Biochemist: Which surface does this antibody Fv cover on its target, an AbiEi antitoxin and transcriptional regulator of a type IV toxin-antitoxin system from Actinomycetota?

Target: MPGDRQLLRQSLYRLAAGQAGYFTAAQAIEIGYSYQAQKHHVDHGNWMRVDRGIFRIPEWPTGMNDGLIRWVLWSKNRALVSHDSAAAAHGLGLVNPAKVHLTVPPDFRMDDDVLVLFHRHLPSRDVTAIDGVPITTVLRTAIDTIETHFDEELVASVVADAVDSGAMLLSQLVRRFDELSDEAKPRGERIVNVLGS

Starting Fv: VH: QVQLQQSGAELVKPGASVKISCKASGYDFTIYEINWVKQRPGKGLEWIGQIDPKDGDTNYNGKFKGKATLTADKSSSTAYMQFSSLTSEDSAVYFCARSAAFPYNGLAYWGQGTTLTVSS VL: DIQMTQTTSSLSASLGDRVSISCRASQDVNNLLNWYQQKPDGTVKLLIHYASGLHSGVPSRFSGSGFGTDYSLTITNLEQEDIATYFCQQAYGEFWTFGAGTKLEIK

Folding the sequences together gives this model.
Amino acid sequence: MPGDRQLLRQSLYRLAAGQAGYFTAAQAIEIGYSYQAQKHHVDHGNWMRVDRGIFRIPEWPTGMNDGLIRWVLWSKNRALVSHDSAAAAHGLGLVNPAKVHLTVPPDFRMDDDVLVLFHRHLPSRDVTAIDGVPITTVLRTAIDTIETHFDEELVASVVADAVDSGAMLLSQLVRRFDELSDEAKPRGERIVNVLGS
Amino acid sequence: QVQLQQSGAELVKPGASVKISCKASGYDFTIYEINWVKQRPGKGLEWIGQIDPKDGDTNYNGKFKGKATLTADKSSSTAYMQFSSLTSEDSAVYFCARSAAFPYNGLAYWGQGTTLTVSS
Amino acid sequence: DIQMTQTTSSLSASLGDRVSISCRASQDVNNLLNWYQQKPDGTVKLLIHYASGLHSGVPSRFSGSGFGTDYSLTITNLEQEDIATYFCQQAYGEFWTFGAGTKLEIK
Repeated sequence: MPGDRQLLRQSLYRLAAGQAGYFTAAQAIEIGYSYQAQKHHVDHGNWMRVDRGIFRIPEWPTGMNDGLIRWVLWSKNRALVSHDSAAAAHGLGLVNPAKVHLTVPPDFRMDDDVLVLFHRHLPSRDVTAIDGVPITTVLRTAIDTIETHFDEELVASVVADAVDSGAMLLSQLVRRFDELSDEAKPRGERIVNVLGS
Repeated sequence: QVQLQQSGAELVKPGASVKISCKASGYDFTIYEINWVKQRPGKGLEWIGQIDPKDGDTNYNGKFKGKATLTADKSSSTAYMQFSSLTSEDSAVYFCARSAAFPYNGLAYWGQGTTLTVSS
Repeated sequence: DIQMTQTTSSLSASLGDRVSISCRASQDVNNLLNWYQQKPDGTVKLLIHYASGLHSGVPSRFSGSGFGTDYSLTITNLEQEDIATYFCQQAYGEFWTFGAGTKLEIK
């Protein structure tokens, strides 16, 4: 029968497995690690501090999207991976963002130089997850790409890959064009016309 | 402060139609979907579908397509679920529930439930 | 359709106990997994969102864990008010589905 320390560690590792090896100070408290115990584990190299109140298990296997869950935890689970970061995570087009793109509630106040924040509400139908990372759906990501990118070859590559993957139909995308700004709607129409021919 | 108030219990005969209402208060009705859930006595919960009050877009569980019709009235902040061709299998408690703020996709706020009894 | 299985239909425990309720999905639901409490009077509350996130106002003796297809709800220091039926629910698929529920009784 494992001791209390072993039980806490097993619980922590189960939590971290669902979060790419990351966890928060608040989550550690819920499991049973006092703040003093947390400091002890960081000081002894048992936990790596990644940000204020955010830790990672050392030697956790590196995955393609690992860095994204860290920023969702940073937001206190109020952020959704979106725009170029979502396109990259879905494997759409040749998108390689320099910063992490997040959609956050309109009243969100936190900031970081590594981030690009988009303040808005999204309906639940626009939300999904990849490897435990909350992320915009392929369809929502395509709409956001049309809205925010002027490079029509880049936009076309995202939309084409989305259709080719079977994750959306062009008709579904066109039905969402009312959500586009007046400036972006003609761009979306041009992209769909090119891909439909 | 978020509140969903449902219409009262219904006793109806087989073959009838019924319309159950869900009045929302304490938030902007157009932002979040309204979901409907069925619970028969001693049974689990079944998701019927959802409606986006902003544009009326719906998504139905396939078991309920053609049986349930979801609508919403923005001016009264009220969602509706209408059943047609009722049978005794439709006797249940029906809940409306508002979706959580993203990214959670949960059912954060629930109405009190509406008991529907279909009796010959 | 994503099927959600709660293999334990009822559970009996004593005040102060720790219990865990299991939920298995028929496919990976990517942590889009919620837990609900339904009291005997029929009222339903969200407890856990996103597999492990504690919903606002829920006592800290509730916790969620798991990933992939296997999830659990843990309740520590059971209190009389915890008499309820507990449901898991996936919100990953196009159609959302619930487990059949686990009824918790206090001896």

Structural biologist: The heavy chain (HC) covers the stretch from His121 to Val127 and a patch around Leu80 and Pro105. The light chain (LC) covers Thr128 to Pro134 and the helix bearing Gly18. Numbering is sequential along each chain, and residues without HC or LC are the target's. Every structure and every gain, loss or tie here is a computational estimate, not a measurement.

Biochemist: How do HC N105Y and LC N31H alter recognition of the target?

Structural biologist: Predicted recognition worsens sharply, so the starting Fv remains the working design. HC Tyr105 keeps Val127 but loses Ser124, and LC His31 lacks the asparagine's hydrogen bond to the Gly18 backbone. HC Tyr104 also lets go of Asn77.

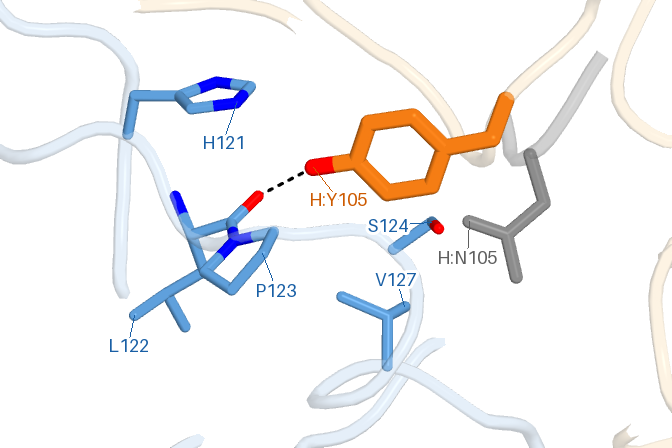
HC N105Y near Ser124 and Val127, with the old side chain gray, the new one orange and target residues blue. In every panel, a dashed line is a polar contact in that particular model; the description keeps to bonds found in a majority of the models.

Biochemist: After HC D52Y and P103Y, does binding go down?

Structural biologist: No, predicted binding goes up, and both mutations are kept. HC Tyr52 trades a salt bridge with Arg125 for packing against it and Pro123. HC Tyr103 keeps Arg78 and Leu80 and reaches Pro105 instead of Pro134. Broad rings may suit these surfaces, though either mutation could be responsible.

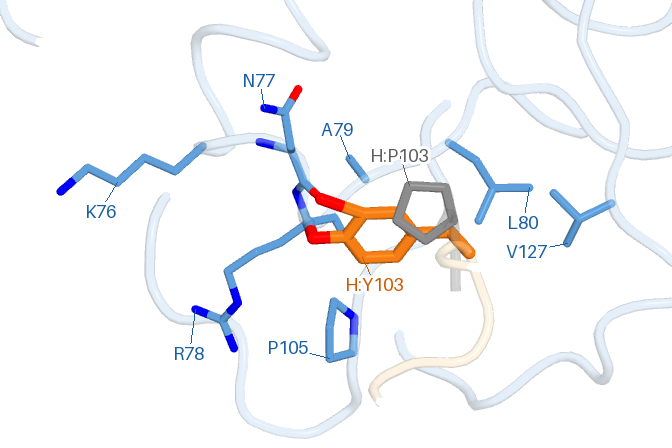
HC P103Y with Arg78, Leu80 and Pro105.

Biochemist: Do HC D55R, HC F102L and LC L32D make a better binder?

Structural biologist: No, a far poorer one is predicted, with no reliable pose. HC Asp55 paired with Arg125, which an arginine might repel. The other mutations replace side chains that lay against the Leu80 patch and Ala129.

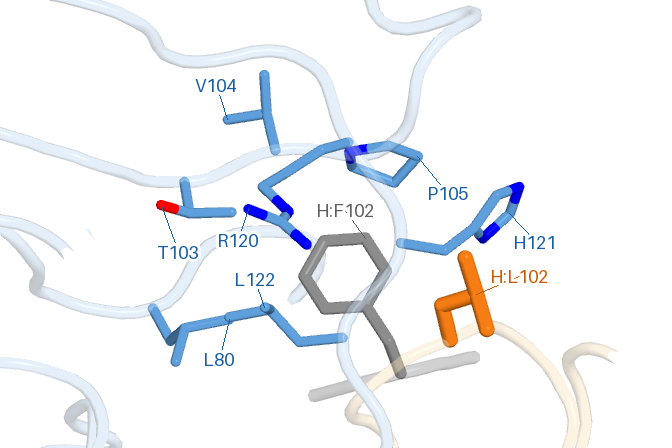
HC F102L, overlaid on the earlier pose, near Leu80, Pro105 and His121.

Biochemist: Is the variant with HC Y32L, HC Y103W and LC N31L worse?

Structural biologist: Yes, much worse in the model. HC Leu32 loses His121, and LC Leu31 cannot make the side-chain bond to Gly18. HC Trp103 bonds to the Arg78 backbone and touches Ala79, Leu80 and Val127, but leaves Pro105.

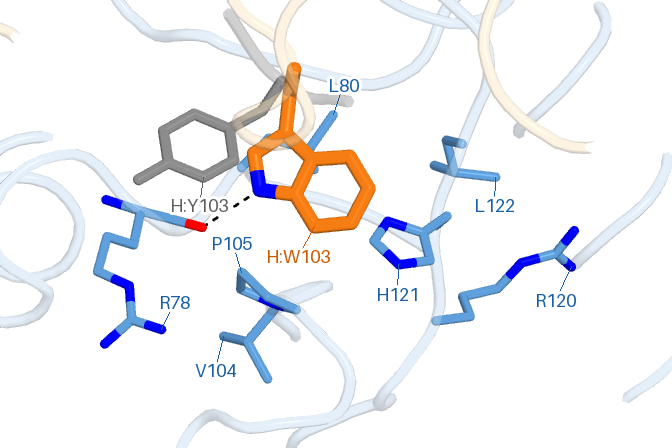
HC Y103W with Arg78, Leu80 and Pro105.

Biochemist: What do HC E33N and F102E do to recognition?

Structural biologist: It is predicted to worsen greatly. HC Glu33 bonded to Ser124 and the backbone of Ser124 and Arg125, whereas the neutral asparagine bonds only to His121. HC Glu102 leaves the Leu80 patch for Asn77 and Arg78.

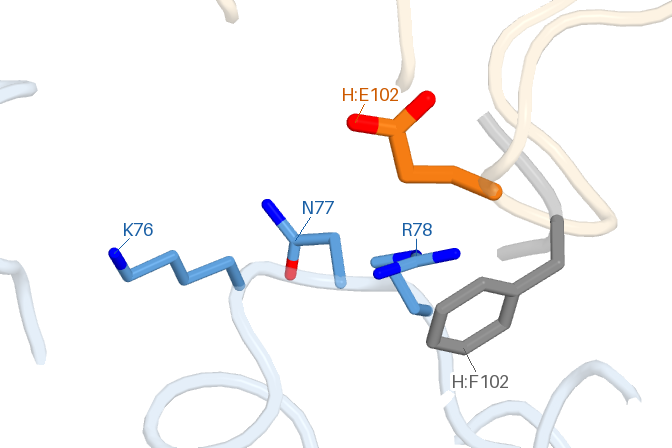
HC F102E, with the old binder overlaid on the new pose, near Asn77 and Arg78.

Biochemist: Does binding drop with HC D57Y and F102D?

Structural biologist: No, computed binding rises, and this becomes the working design. HC Tyr57 packs against Arg125 instead of forming a salt bridge, while HC Tyr52 loses that arginine. HC Asp102 makes no stable contact, and HC Tyr103 gains Val127. Removing the phenylalanine may give its neighbour room, but the contacts don't clearly explain the gain.

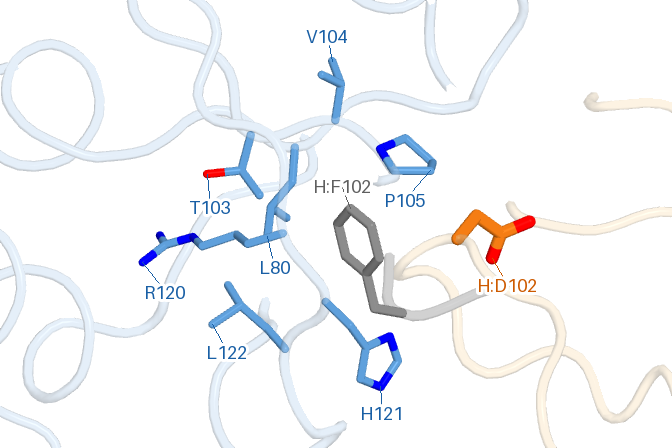
HC F102D near Leu80, Val104 and Pro105.

Biochemist: Is the version with HC Y104F and LC N30G a better binder?

Structural biologist: No, they are predicted to be on par, so neither mutation is kept. Without the hydroxyl, HC Phe104 loses bonds to the backbone from Asn77 to Ala79, but still packs against Asn77 and Pro134. LC Gly30 gives up bonds to the Asp131 and Gly132 backbone. Both losses seem tolerable.

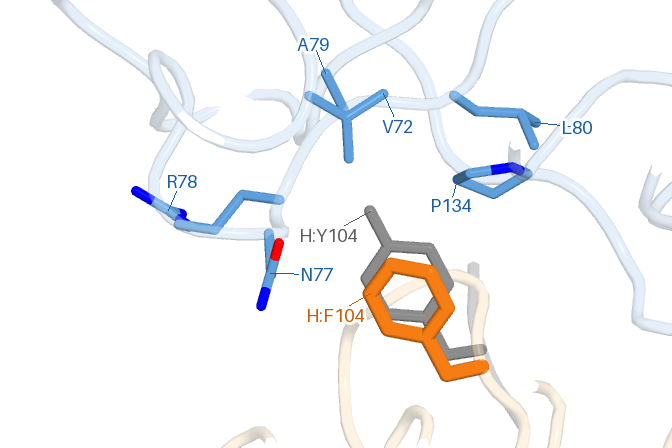
HC Y104F with Asn77, Arg78, Ala79 and Pro134.

Biochemist: And is HC Y104F with LC N30Y worse than the working design?

Structural biologist: Yes, it is predicted to be worse. LC Tyr30 touches Ala129 without those backbone bonds. Only this residue differs from the previous trial, and glycine lacked the bonds too, so bulk is the likelier problem.

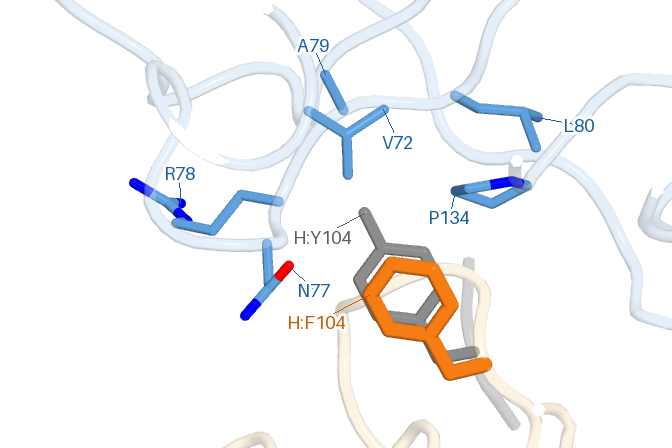
HC Y104F beside Asn77 and Pro134.

Biochemist: How do HC E33S, LC L32S and LC Y50W affect recognition?

Structural biologist: Modelled recognition falls steeply. Neither serine holds a contact, so the HC Glu33 bonds to Ser124 and the LC Leu32 packing against Thr128 and Ala129 disappear. LC Trp50 touches Ala129 and Pro134 but loses the tyrosine's bond to the Gly132 backbone.

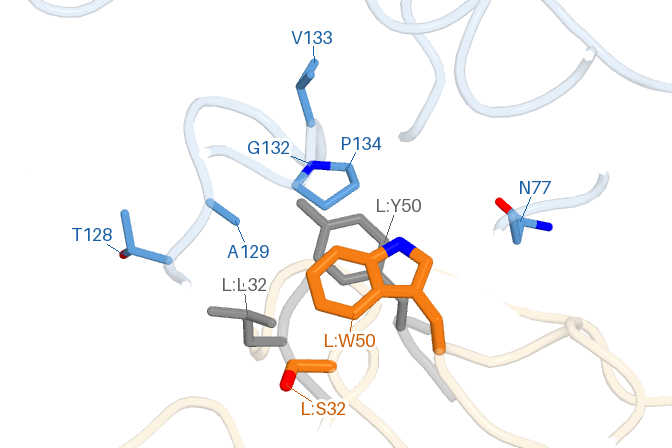
LC Y50W and L32S near Ala129, Gly132 and Pro134.

Biochemist: After HC E33D, LC N30S and LC G53S, does binding decline?

Structural biologist: No, it is expected to increase, and all three are carried forward. The shorter HC Asp33 still bonds to Ser124's side chain and backbone, and LC Ser30 preserves the bonds to Asp131 and Gly132. LC Ser53 only grazes Asn77, while LC Tyr50 gains Val72 and Asn77. Shorter polar groups may allow a closer fit, but no mutation is isolated.

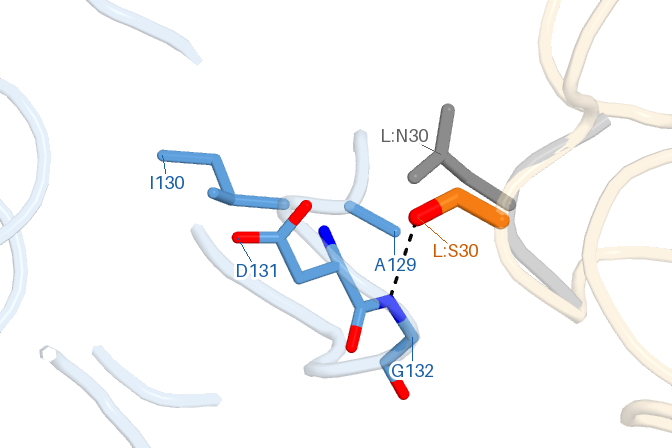
LC N30S with Ala129, Asp131 and Gly132.

Biochemist: Do HC Y103F and Y104P give a better binder?

Structural biologist: No, the prediction is a tie, and the working design stands. HC Tyr103 filled the Leu80 patch and bonded to the Val104 and Arg120 backbone, yet the phenylalanine makes no lasting contact. HC Pro104 moves to the stretch from Leu122 to Val127, and HC Asp102 gains a salt bridge with Arg78, which may compensate.

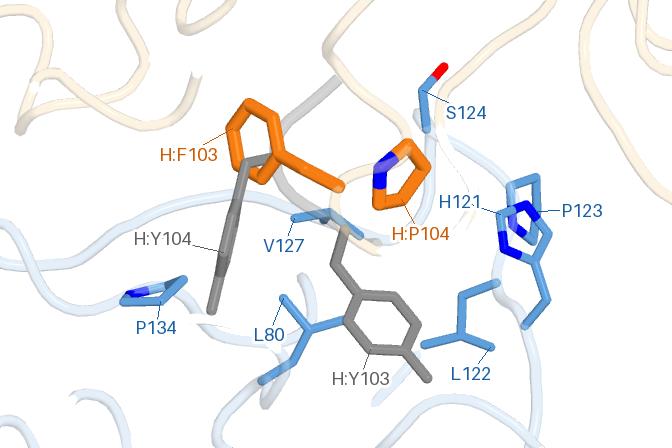
HC Y103F and Y104P near Leu80, Pro123 and Val127.

Biochemist: Is the LC L32D and Y50L variant worse?

Structural biologist: Yes, far worse by prediction. LC Asp32 loses Thr128 and Ala129, plausibly because a charge suits that surface poorly. LC Leu50 keeps Asn77 and Pro134 but loses Val72 and the Gly132 bond.

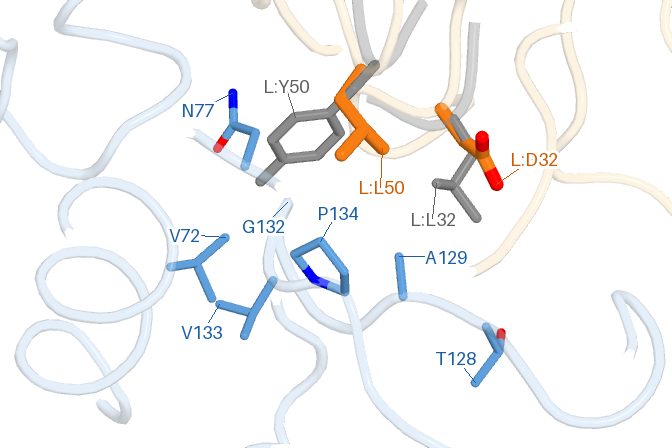
LC Y50L and L32D near Val72, Ala129 and Pro134.

Biochemist: How does recognition change with LC S30T, N31I and L32R?

Structural biologist: It worsens in the model, and the pose shifts. LC Thr30 and LC Ile31 lose their bonds to the target backbone, and LC Arg32 leaves Thr128 and Ala129, merely brushing Gly132 to Pro134. HC Tyr103 also loses Thr103 and Val104.

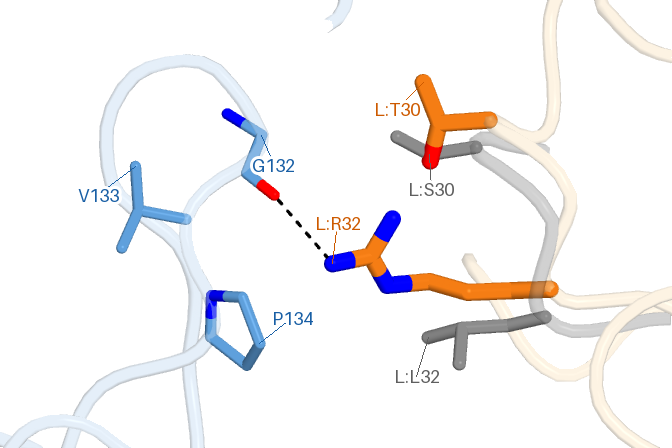
LC L32R and S30T, with the old binder overlaid on the new pose, near Gly132, Val133 and Pro134.

Biochemist: Does binding fall with HC A101P, HC N105F and LC S30N?

Structural biologist: No, predicted binding stays level, and none is kept. HC Pro101 hardly meets Pro105, like the alanine, and LC Asn30 makes the serine's bonds. HC Phe105 adds Pro123 and Val127 to its Ser124 contact, perhaps offset by HC Tyr104 losing bonds to Arg78 and Ala79.

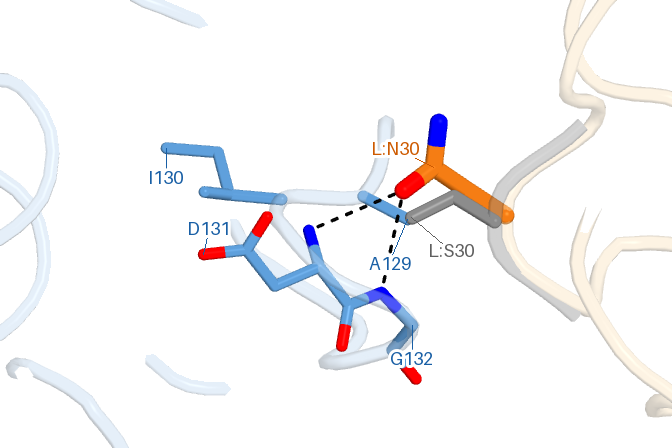
LC S30N with Ala129, Asp131 and Gly132.

Biochemist: Is the LC S30D and N31S version better?

Structural biologist: No, it is predicted to be poorer. LC Asp30 keeps the backbone bonds but puts a negative charge beside Asp131, and LC Ser31 loses the Gly18 bond. Either could account for it.

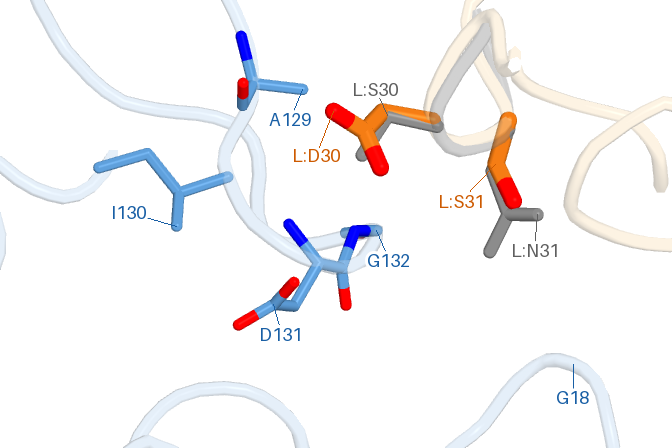
LC S30D and N31S with Gly18, Asp131 and Gly132.

Biochemist: Is the variant with HC A101D, Y104F and N105F worse?

Structural biologist: No, it is computed to be about equivalent, and is not kept. HC Asp101 sits near the like-charged Asp107, and HC Phe104 again loses its backbone bonds. The extra packing of HC Phe105 against Pro123 and Val127 may balance that.

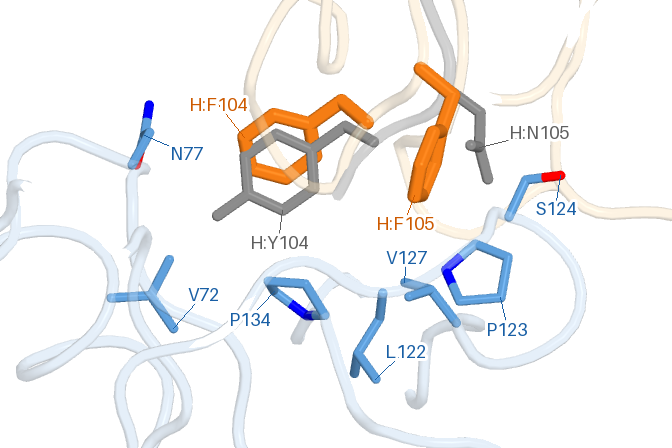
HC Y104F and N105F with Asn77, Pro123, Val127 and Pro134.

Biochemist: How do HC D33Y and LC S30V alter recognition?

Structural biologist: Predicted recognition collapses, leaving no dependable pose. A bulky ring replaces the carboxylate that held Ser124, and valine has no hydroxyl to offer the Asp131 and Gly132 backbone.

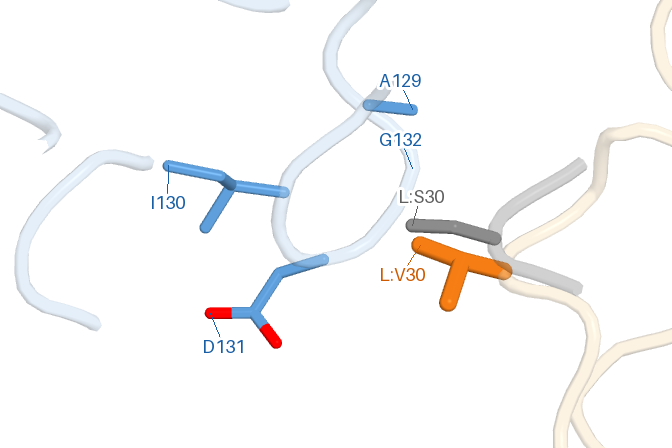
LC S30V, overlaid on the earlier pose, near Ala129, Asp131 and Gly132.

Biochemist: Which design comes out best, and what does this target want?

Structural biologist: The one carrying HC E33D, D52Y, D57Y, F102D and P103Y with LC N30S and G53S. It is predicted to bind far better than the start, with a confidently modelled interface.

Final Fv: VH: QVQLQQSGAELVKPGASVKISCKASGYDFTIYDINWVKQRPGKGLEWIGQIYPKDGYTNYNGKFKGKATLTADKSSSTAYMQFSSLTSEDSAVYFCARSAADYYNGLAYWGQGTTLTVSS VL: DIQMTQTTSSLSASLGDRVSISCRASQDVSNLLNWYQQKPDGTVKLLIHYASSLHSGVPSRFSGSGFGTDYSLTITNLEQEDIATYFCQQAYGEFWTFGAGTKLEIK

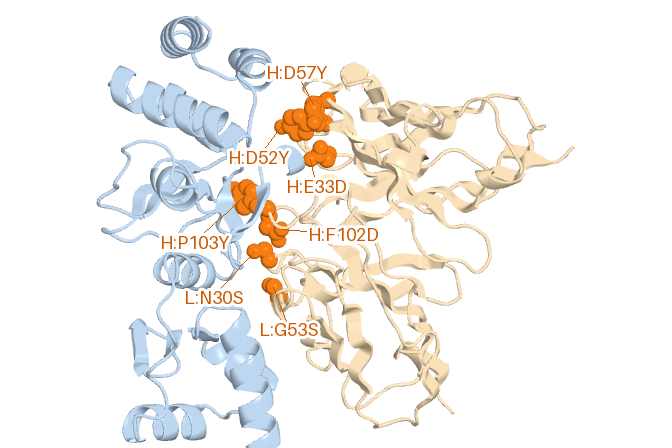
The final complex, with the target pale blue, the binder pale orange and changed side chains as orange spheres.

Structural biologist: Since mutations came in groups, most preferences are inferences. The predictions favor an acid at HC 33 to bond with Ser124, and tyrosines at HC 52 and 57 against Pro123 and Arg125, with HC Asp55 retaining the salt bridge. They favor HC Tyr103 on the Leu80 patch beside the small HC Asp102, though that loop can rearrange without apparent cost. HC 104 need not keep its hydroxyl, and HC 105 accepts phenylalanine.

On the light chain they favor a small, neutral residue at LC 30, LC Asn31 bonding to Gly18, LC Leu32 against Thr128 and Ala129, and LC Tyr50 between Gly132 and Pro134. They argue against bulk at LC 30, and probably against an acid facing Asp131 or a base facing Arg125. Above all, avoid removing the HC 33 acid or replacing LC Asn31, Leu32 or Tyr50, since every variant that did so is predicted to bind less well.